# Editing a nanobody against a Haemophilus Fic/DOC family protein

The nanobody covers a mostly helical surface of a Fic/DOC family protein from Haemophilus, where aromatic and charged side chains lie alongside short stretches of loop. All structures and outcomes here are computer predictions of binding, not measurements.

Target sequence: MREDYQLFETQIFNKYFYPNNTLKNKLSIQDKSKLLQYEDMIVSLKMPTRPKLQSFSLQEIQLLHYHLFNEIYEWAGKIRDYQTMRGKNAIFCAPKYIYSYYNKTITKRLENLIFPIKENFIYQAAYFINEFNVIHPFLDGNGRITRLFLQDLVEKNGNSIDLTKVNKDSWYMAMAHGFDTDLSLLEREIESLII

Starting nanobody: QVQLAESGGGLVQPGGSLRLSCSASGGISLRHFDGWYRQAPGKQRELVASIEPLAGGKTNYADSVKGRFTISRDNVEKRVYLEMNNLKPEDTAVYYCNAETPMGEYWGQGTQVTVSS

The two are predicted to dock like this:
Amino acid sequence: MREDYQLFETQIFNKYFYPNNTLKNKLSIQDKSKLLQYEDMIVSLKMPTRPKLQSFSLQEIQLLHYHLFNEIYEWAGKIRDYQTMRGKNAIFCAPKYIYSYYNKTITKRLENLIFPIKENFIYQAAYFINEFNVIHPFLDGNGRITRLFLQDLVEKNGNSIDLTKVNKDSWYMAMAHGFDTDLSLLEREIESLII
Amino acid sequence: QVQLAESGGGLVQPGGSLRLSCSASGGISLRHFDGWYRQAPGKQRELVASIEPLAGGKTNYADSVKGRFTISRDNVEKRVYLEMNNLKPEDTAVYYCNAETPMGEYWGQGTQVTVSS
Repeated sequence: MREDYQLFETQIFNKYFYPNNTLKNKLSIQDKSKLLQYEDMIVSLKMPTRPKLQSFSLQEIQLLHYHLFNEIYEWAGKIRDYQTMRGKNAIFCAPKYIYSYYNKTITKRLENLIFPIKENFIYQAAYFINEFNVIHPFLDGNGRITRLFLQDLVEKNGNSIDLTKVNKDSWYMAMAHGFDTDLSLLEREIESLII
Repeated sequence: QVQLAESGGGLVQPGGSLRLSCSASGGISLRHFDGWYRQAPGKQRELVASIEPLAGGKTNYADSVKGRFTISRDNVEKRVYLEMNNLKPEDTAVYYCNAETPMGEYWGQGTQVTVSS
């Protein structure tokens, strides 16, 4: 599921996109619809052999993104070095703080939790994927990485999750509210997906 | 430009109350507010109260203010508050809010609280 569009400075846009707003890619595909079809096909072929997140380190996240996207994009697995935002008001993490902010809000917090988490796991899961969304470490593909992060976190807690039941519209609403500091919708989304 | 702004300080008599507010400008939210700090003349800056990020967050207080001060967050208005009751002369200080955010760590300019007869 593709992320919402992001705003870019002209120089960054020209580096990564064809003029028609299609991502530059290793296949030289300039038709956006065709690119998305090939991307979905390739990602589906790569999914069964994807690395599973164990420590949830940023390095593991980079390897996962690289595994899924390296045949399509030159920037696969690379942390962005430019500022970006979603729409007018959702400013993502500043690139020079991505590593330190990830360490504080995800790595260190996970180290202080004892699995299985019994009482507030849904809140913790919503917190982590919300913080991952705020960090937004890649040019694109962040949404798919977020859902795999959630899947592996749920499995670490001894549960199962059915991501095929994600409703695109309710998920985007929940993530937008979480970005604005209200996790309640995201908690409900996650709870409904756990088997 | 990202800035934290404190408001609500002032002069109050012992036993009085004040409410401090912290807000952010420049497109960041206070989702990552770390705490309220204070610095009295000639003393080190000290943590007064903290609240964990996002709804449902745990609060912590310095022993010297426990039971008198209350930290809270309004996620709709995107503000963090410090309610200060039963103020004492030793609470006189410049009060600062601090946030570690995805854009960096920020401190406000401070708001003076003076408790005097």

Numbering is sequential along each chain and follows no antibody scheme. Each step edits the nanobody and is compared with the template, the best design so far.

Step 1. L54Y replaces a CDR2 leucine that packs against target Tyr127, Thr181 and Leu183. The edit is computed to be favorable and enters the template. Tyr54 keeps those contacts and adds hydrogen bonds to target Asn130 and Glu131. A ring tipped with a hydroxyl probably suits this site, where nonpolar surface borders polar groups.

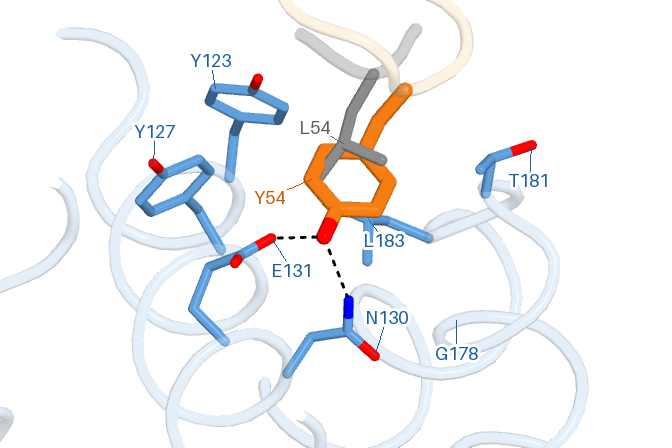
L54Y near target Tyr127, Asn130 and Glu131, with the old side chain gray, the new one orange and target residues blue. Here and below, any dashes link polar atoms that lie close in one sampled model; the text counts only contacts that most of the models share.

Step 2. R31I, D34W, Y54N and G104Y go in together. Binder Arg31 forms a salt bridge with target Glu131, Tyr54 makes the contacts just described, Asp34 has no steady partner, and Gly104 grazes target Tyr97. The set is computed to be strongly unfavorable. No reliable pose emerges; stripping two well-connected side chains is a plausible cause, but the edits cannot be separated.

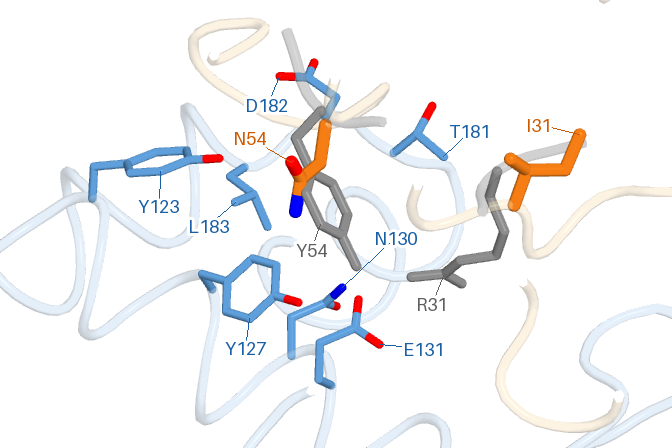
Y54N and R31I, overlaid on the template's pose, near target Tyr127, Glu131 and Thr181.

Step 3. I28V, S29A, P53V and P102D come next. Binder Ile28 and Ser29 lack stable contacts, and Pro53 brushes target Thr181. In CDR3, Pro102 rests on target Cys93, Tyr101 and Val134, with a backbone hydrogen bond to Ala94. The computed result is strongly unfavorable, and the complex cannot be placed with confidence. A charge in the nonpolar site around position 102 is the leading suspect.

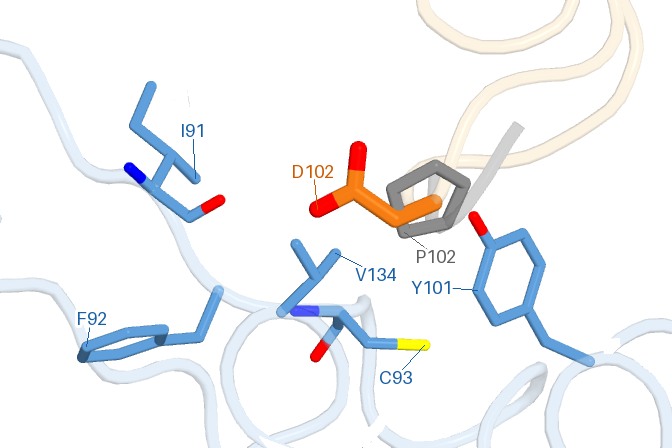
P102D near target Cys93, Tyr101 and Val134.

Step 4. S29D, R31F, G57R and K58Y alter CDR1 and CDR2. Of the old residues, only Arg31 holds the target steadily, at Glu131 and Phe179. The combination is computed to be neutral, so the template stays. Phe31 rests on target Thr181, Arg57 pairs with target Glu187, and Tyr58 meets target Asn120 and Tyr123. These gains may offset the lost arginine contacts.

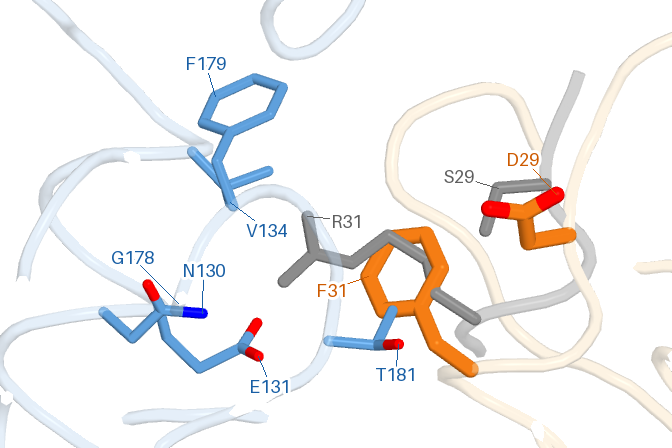
R31F and S29D, with target Glu131, Phe179 and Thr181.

Step 5. H32R, E52D, K58Y and P102L are combined. Binder His32 hydrogen-bonds to target Tyr101, Glu52 engages target Arg109 and Tyr123, Lys58 is free, and Pro102 sits against target Cys93, Tyr101 and Val134. Together they are computed to be strongly favorable, and all four carry forward. Asp52 and Leu102 keep their predecessors' partners, Tyr58 packs against target Tyr123, and Arg32 has no steady contact. Binder Arg31 leaves target Phe179 and hydrogen-bonds to Tyr101, while binder Glu105 gains a salt bridge to target Lys104. Better nonpolar packing may contribute, though no edit can be credited alone.

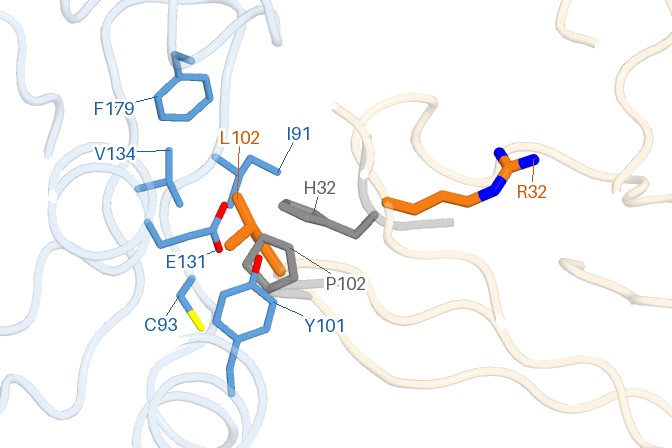
P102L and H32R, with target Cys93, Tyr101, Glu131 and Val134.

Step 6. E105W replaces the CDR3 glutamate paired with target Lys104. This is computed to be unfavorable. The tryptophan reaches target Tyr97, but the salt bridge goes, as do contacts from binder Arg31, Glu100 and Met103. The new packing apparently does not repay these losses.

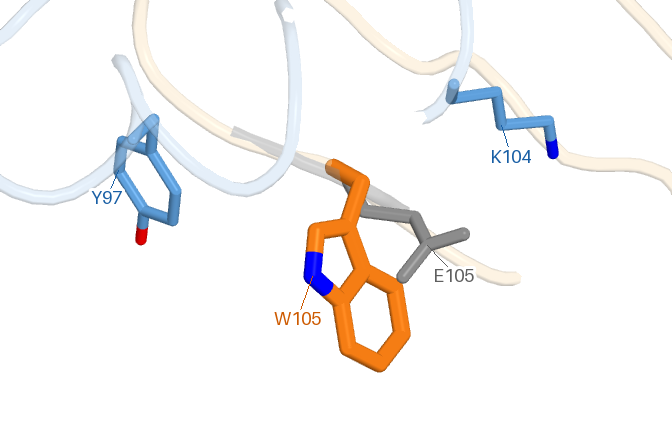
E105W beside target Tyr97 and Lys104.

Step 7. G104L adds a side chain to a CDR3 glycine that only skims target Tyr97. Computation finds the edit unfavorable. Leucine makes no firmer contact, and despite some new packing elsewhere, binder Arg31 loses target Tyr101, Glu131 and Val134. A change in loop shape may be shifting the neighboring CDR1.

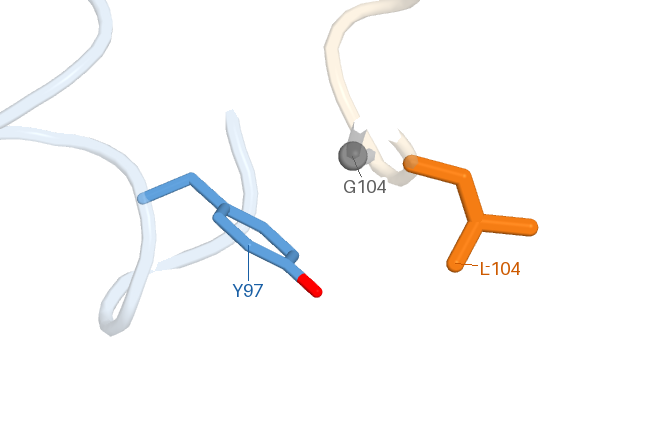
G104L beside target Tyr97.

Step 8. R31N, P53L, Y58I and L102T span all three CDRs. Binder Arg31 contacts target Tyr101, Glu131, Val134 and Thr181; Pro53 grazes Thr181; Tyr58 lies on Tyr123; and Leu102 meets Cys93, Tyr101 and Val134. The group is computed to be strongly unfavorable. Asn31 retains only target Thr181, Ile58 loses its partner, and Thr102 no longer reaches target Val134. The smaller side chains probably leave gaps that new salt bridges from binder Arg32 and Asp34 cannot make up for.

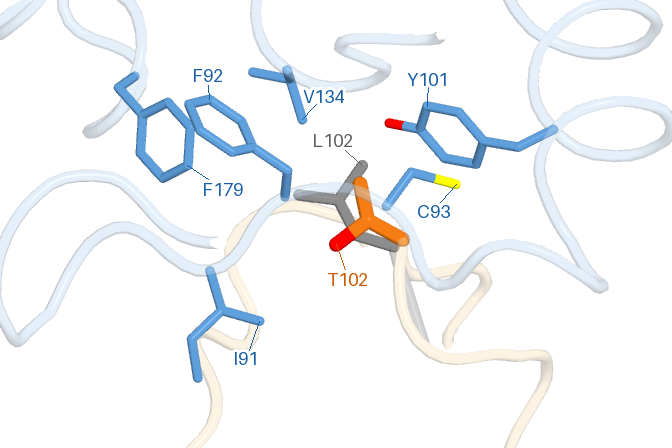
L102T near target Cys93, Tyr101 and Val134.

Step 9. Y54R, T101K, L102E and G104L are applied at once. Binder Tyr54 and Leu102 occupy their packing sites around target Tyr127 and Val134, while Thr101 and Gly104 make only glancing contact. The outcome is computed to be strongly unfavorable, with no dependable pose. Charges at both packing sites are a likely cause, and G104L is already unfavorable alone.

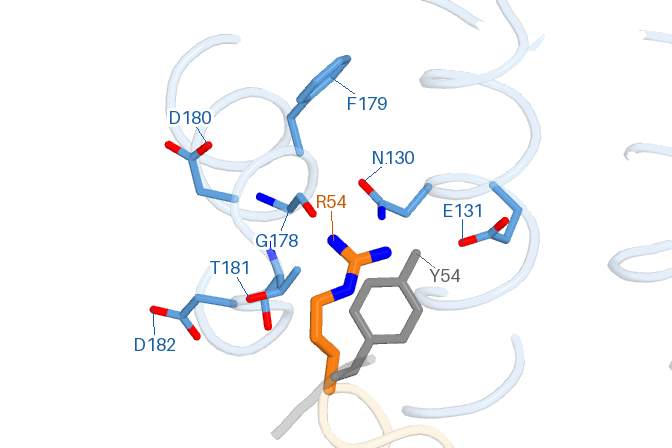
Y54R, overlaid on the template's pose, near target Asn130, Glu131 and Thr181.

Step 10. P53A, T101V, L102V and E105I are all nonpolar replacements. Binder Pro53 and Thr101 touch the target lightly, Leu102 packs against target Cys93, Tyr101 and Val134, and Glu105 pairs with target Lys104. These edits are computed to be strongly unfavorable. No convincing complex forms, perhaps because valine underfills the leucine's site while the salt bridge is also removed.

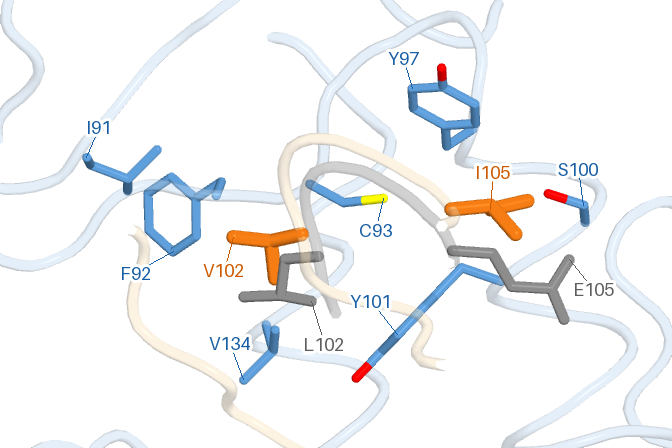
L102V and E105I, with target Cys93, Tyr97, Tyr101 and Val134.

Step 11. G104S puts a small polar residue at the glycine bordering target Tyr97. The computed effect is unfavorable. Serine adds no firm contact, and binder Arg31 loses its bonds to target Tyr101 and Glu131, with Arg32 taking over the latter. Even a small side chain seems to disturb the arrangement.

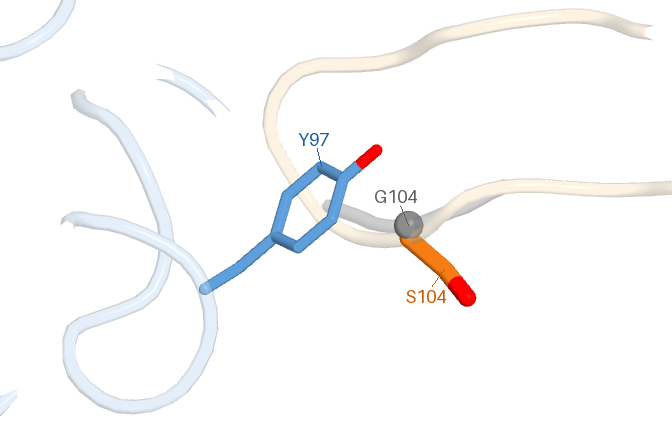
G104S beside target Tyr97.

Step 12. R31H, F33Q, Y58F and L102M are tested together. Binder Arg31 bonds to target Tyr101 and Glu131, Phe33 lies against Thr105, Tyr127 and Glu131, Tyr58 rests on Tyr123, and Leu102 sits by Val134. The net effect is computed to be negligible, and the template is kept. His31 hydrogen-bonds to target Glu131 and Gln33 to target Tyr127. Phe58 packs against target Arg109 and Tyr123, and Met102 keeps all of leucine's contacts. Similar chemistry at most positions probably preserves the fit.

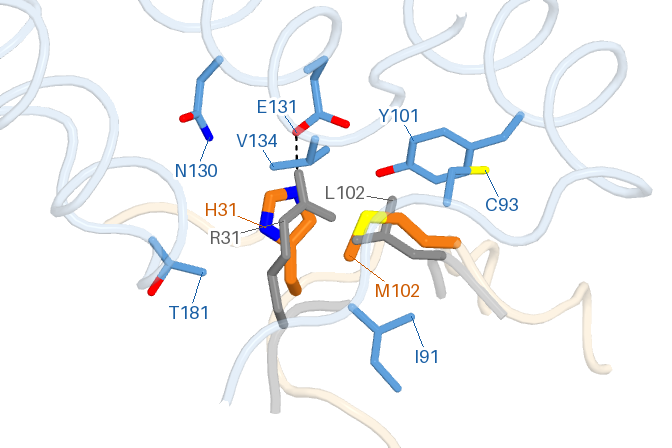
L102M and R31H, with target Cys93, Tyr101, Glu131 and Val134.

Step 13. G104N places an amide at the glycine next to target Tyr97. It is computed to be unfavorable. Asparagine still only brushes that ring, and binder Arg31 again loses target Tyr101, Glu131 and Val134, although other residues gain contacts. Since leucine, serine and asparagine all fall short, the loop probably depends on glycine's backbone freedom.

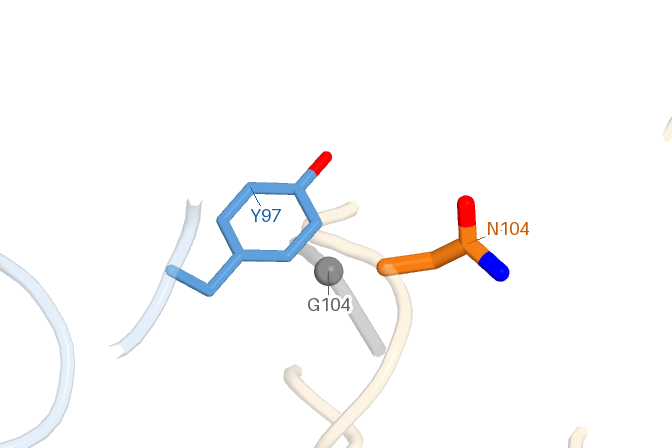
G104N beside target Tyr97.

Step 14. L102F enlarges the residue that packs against target Cys93, Tyr101 and Val134. By computation, this is unfavorable. Phenylalanine keeps every contact and adds target Phe92, so the contacts do not explain the result. A rigid ring may fit less comfortably than leucine or methionine.

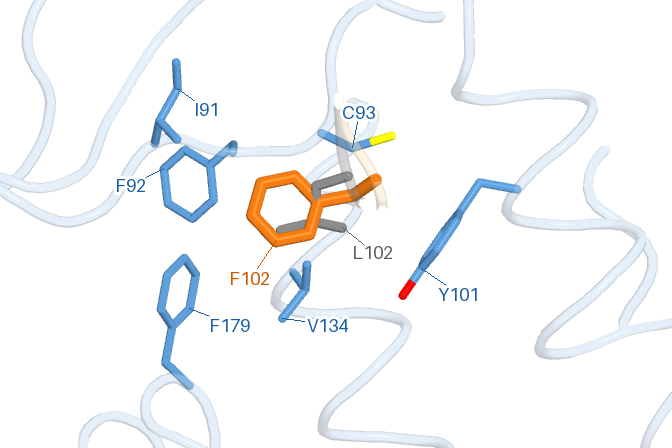
L102F near target Phe92, Cys93, Tyr101 and Val134.

Step 15. Y54R, now alone, replaces the tyrosine that lies against target Tyr127, Thr181 and Leu183 and hydrogen-bonds to Asn130 and Glu131. The edit is computed to be strongly unfavorable. No trustworthy pose remains, so this edit would suffice to explain step 9. Even with target Glu131 nearby, the site appears to need nonpolar bulk more than a positive charge.

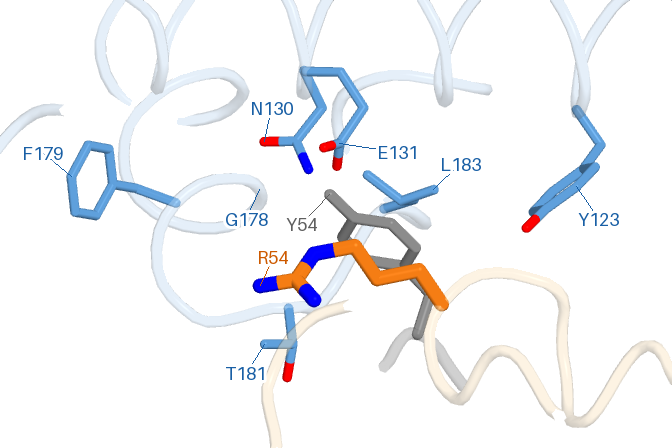
Y54R near target Asn130, Glu131, Thr181 and Leu183.

Step 16. E100V replaces a CDR3 glutamate that packs against target Tyr101 and forms a salt bridge with target Lys104. The change is computed to be favorable and joins the template. Valine keeps only the Tyr101 contact. Binder Glu105 still pairs with the lysine, so a second acid may be dispensable, and a small nonpolar group is likely easier to bury beside the ring.

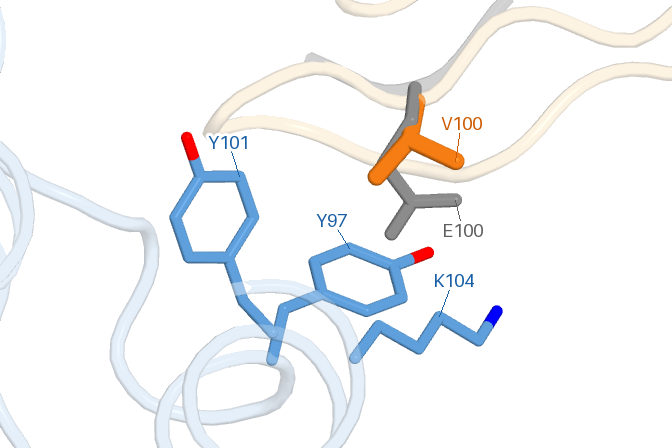
E100V near target Tyr97, Tyr101 and Lys104.

Step 17. G56L alters a CDR2 glycine with no steady target contact. It is computed to make essentially no difference and is not kept. Leucine finds no partner either, which suggests that this position lies outside the interface.

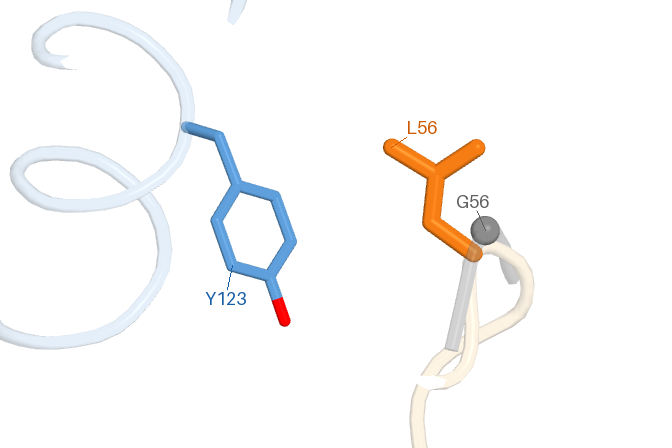
G56L with target Tyr123.

Step 18. M103Q replaces the CDR3 methionine resting on target Ala94. The computed outcome is neutral, leaving the template unchanged. Glutamine trades that packing for a hydrogen bond to the backbone of target Phe92, apparently an even exchange.

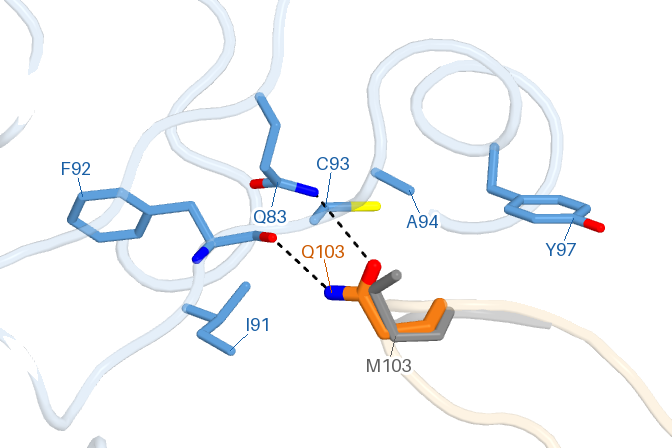
M103Q near target Phe92 and Ala94.

The best design is the template from step 16, carrying H32R, E52D, L54Y, K58Y, E100V and P102L. Its interface is modelled with confidence, and its predicted binding is far better than that of the starting nanobody.

Final nanobody: QVQLAESGGGLVQPGGSLRLSCSASGGISLRRFDGWYRQAPGKQRELVASIDPYAGGYTNYADSVKGRFTISRDNVEKRVYLEMNNLKPEDTAVYYCNAVTLMGEYWGQGTQVTVSS

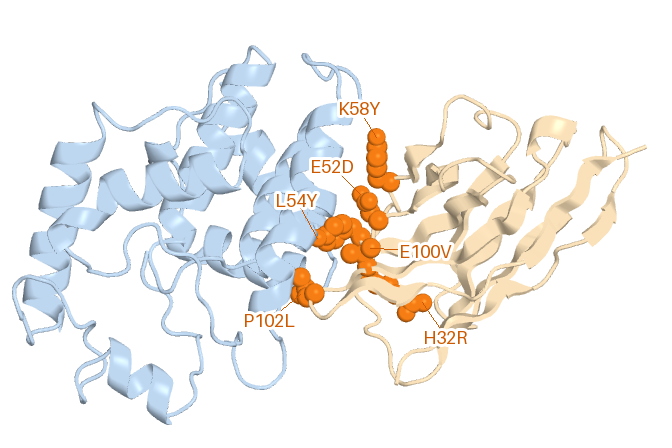
The final complex, with the target pale blue, the nanobody pale orange and the side chains that differ from the start as orange spheres.

Against this target, the predictions favor two well-filled packing sites. Binder position 54 does best with tyrosine, which covers target Tyr127, Thr181 and Leu183 while hydrogen-bonding to Asn130 and Glu131. Position 102 suits leucine, and possibly methionine, against target Cys93, Tyr101 and Val134, with its backbone bonded to Ala94.

Around these sites, the favored design pairs binder Arg31 with target Glu131, Asp52 with target Arg109, and Glu105 with target Lys104. Aromatic rings at binder positions 33 and 58 lie against target Tyr127 and Tyr123, although positions 31 and 33 accept alternatives in combination with other edits. Position 100 prefers valine to glutamate, and position 104 prefers glycine.

The predictions argue against arginine at 54, phenylalanine at 102, tryptophan at 105 and each side chain tried at 104. Acidic or short branched residues at 102 also look risky, though they appear only alongside other edits.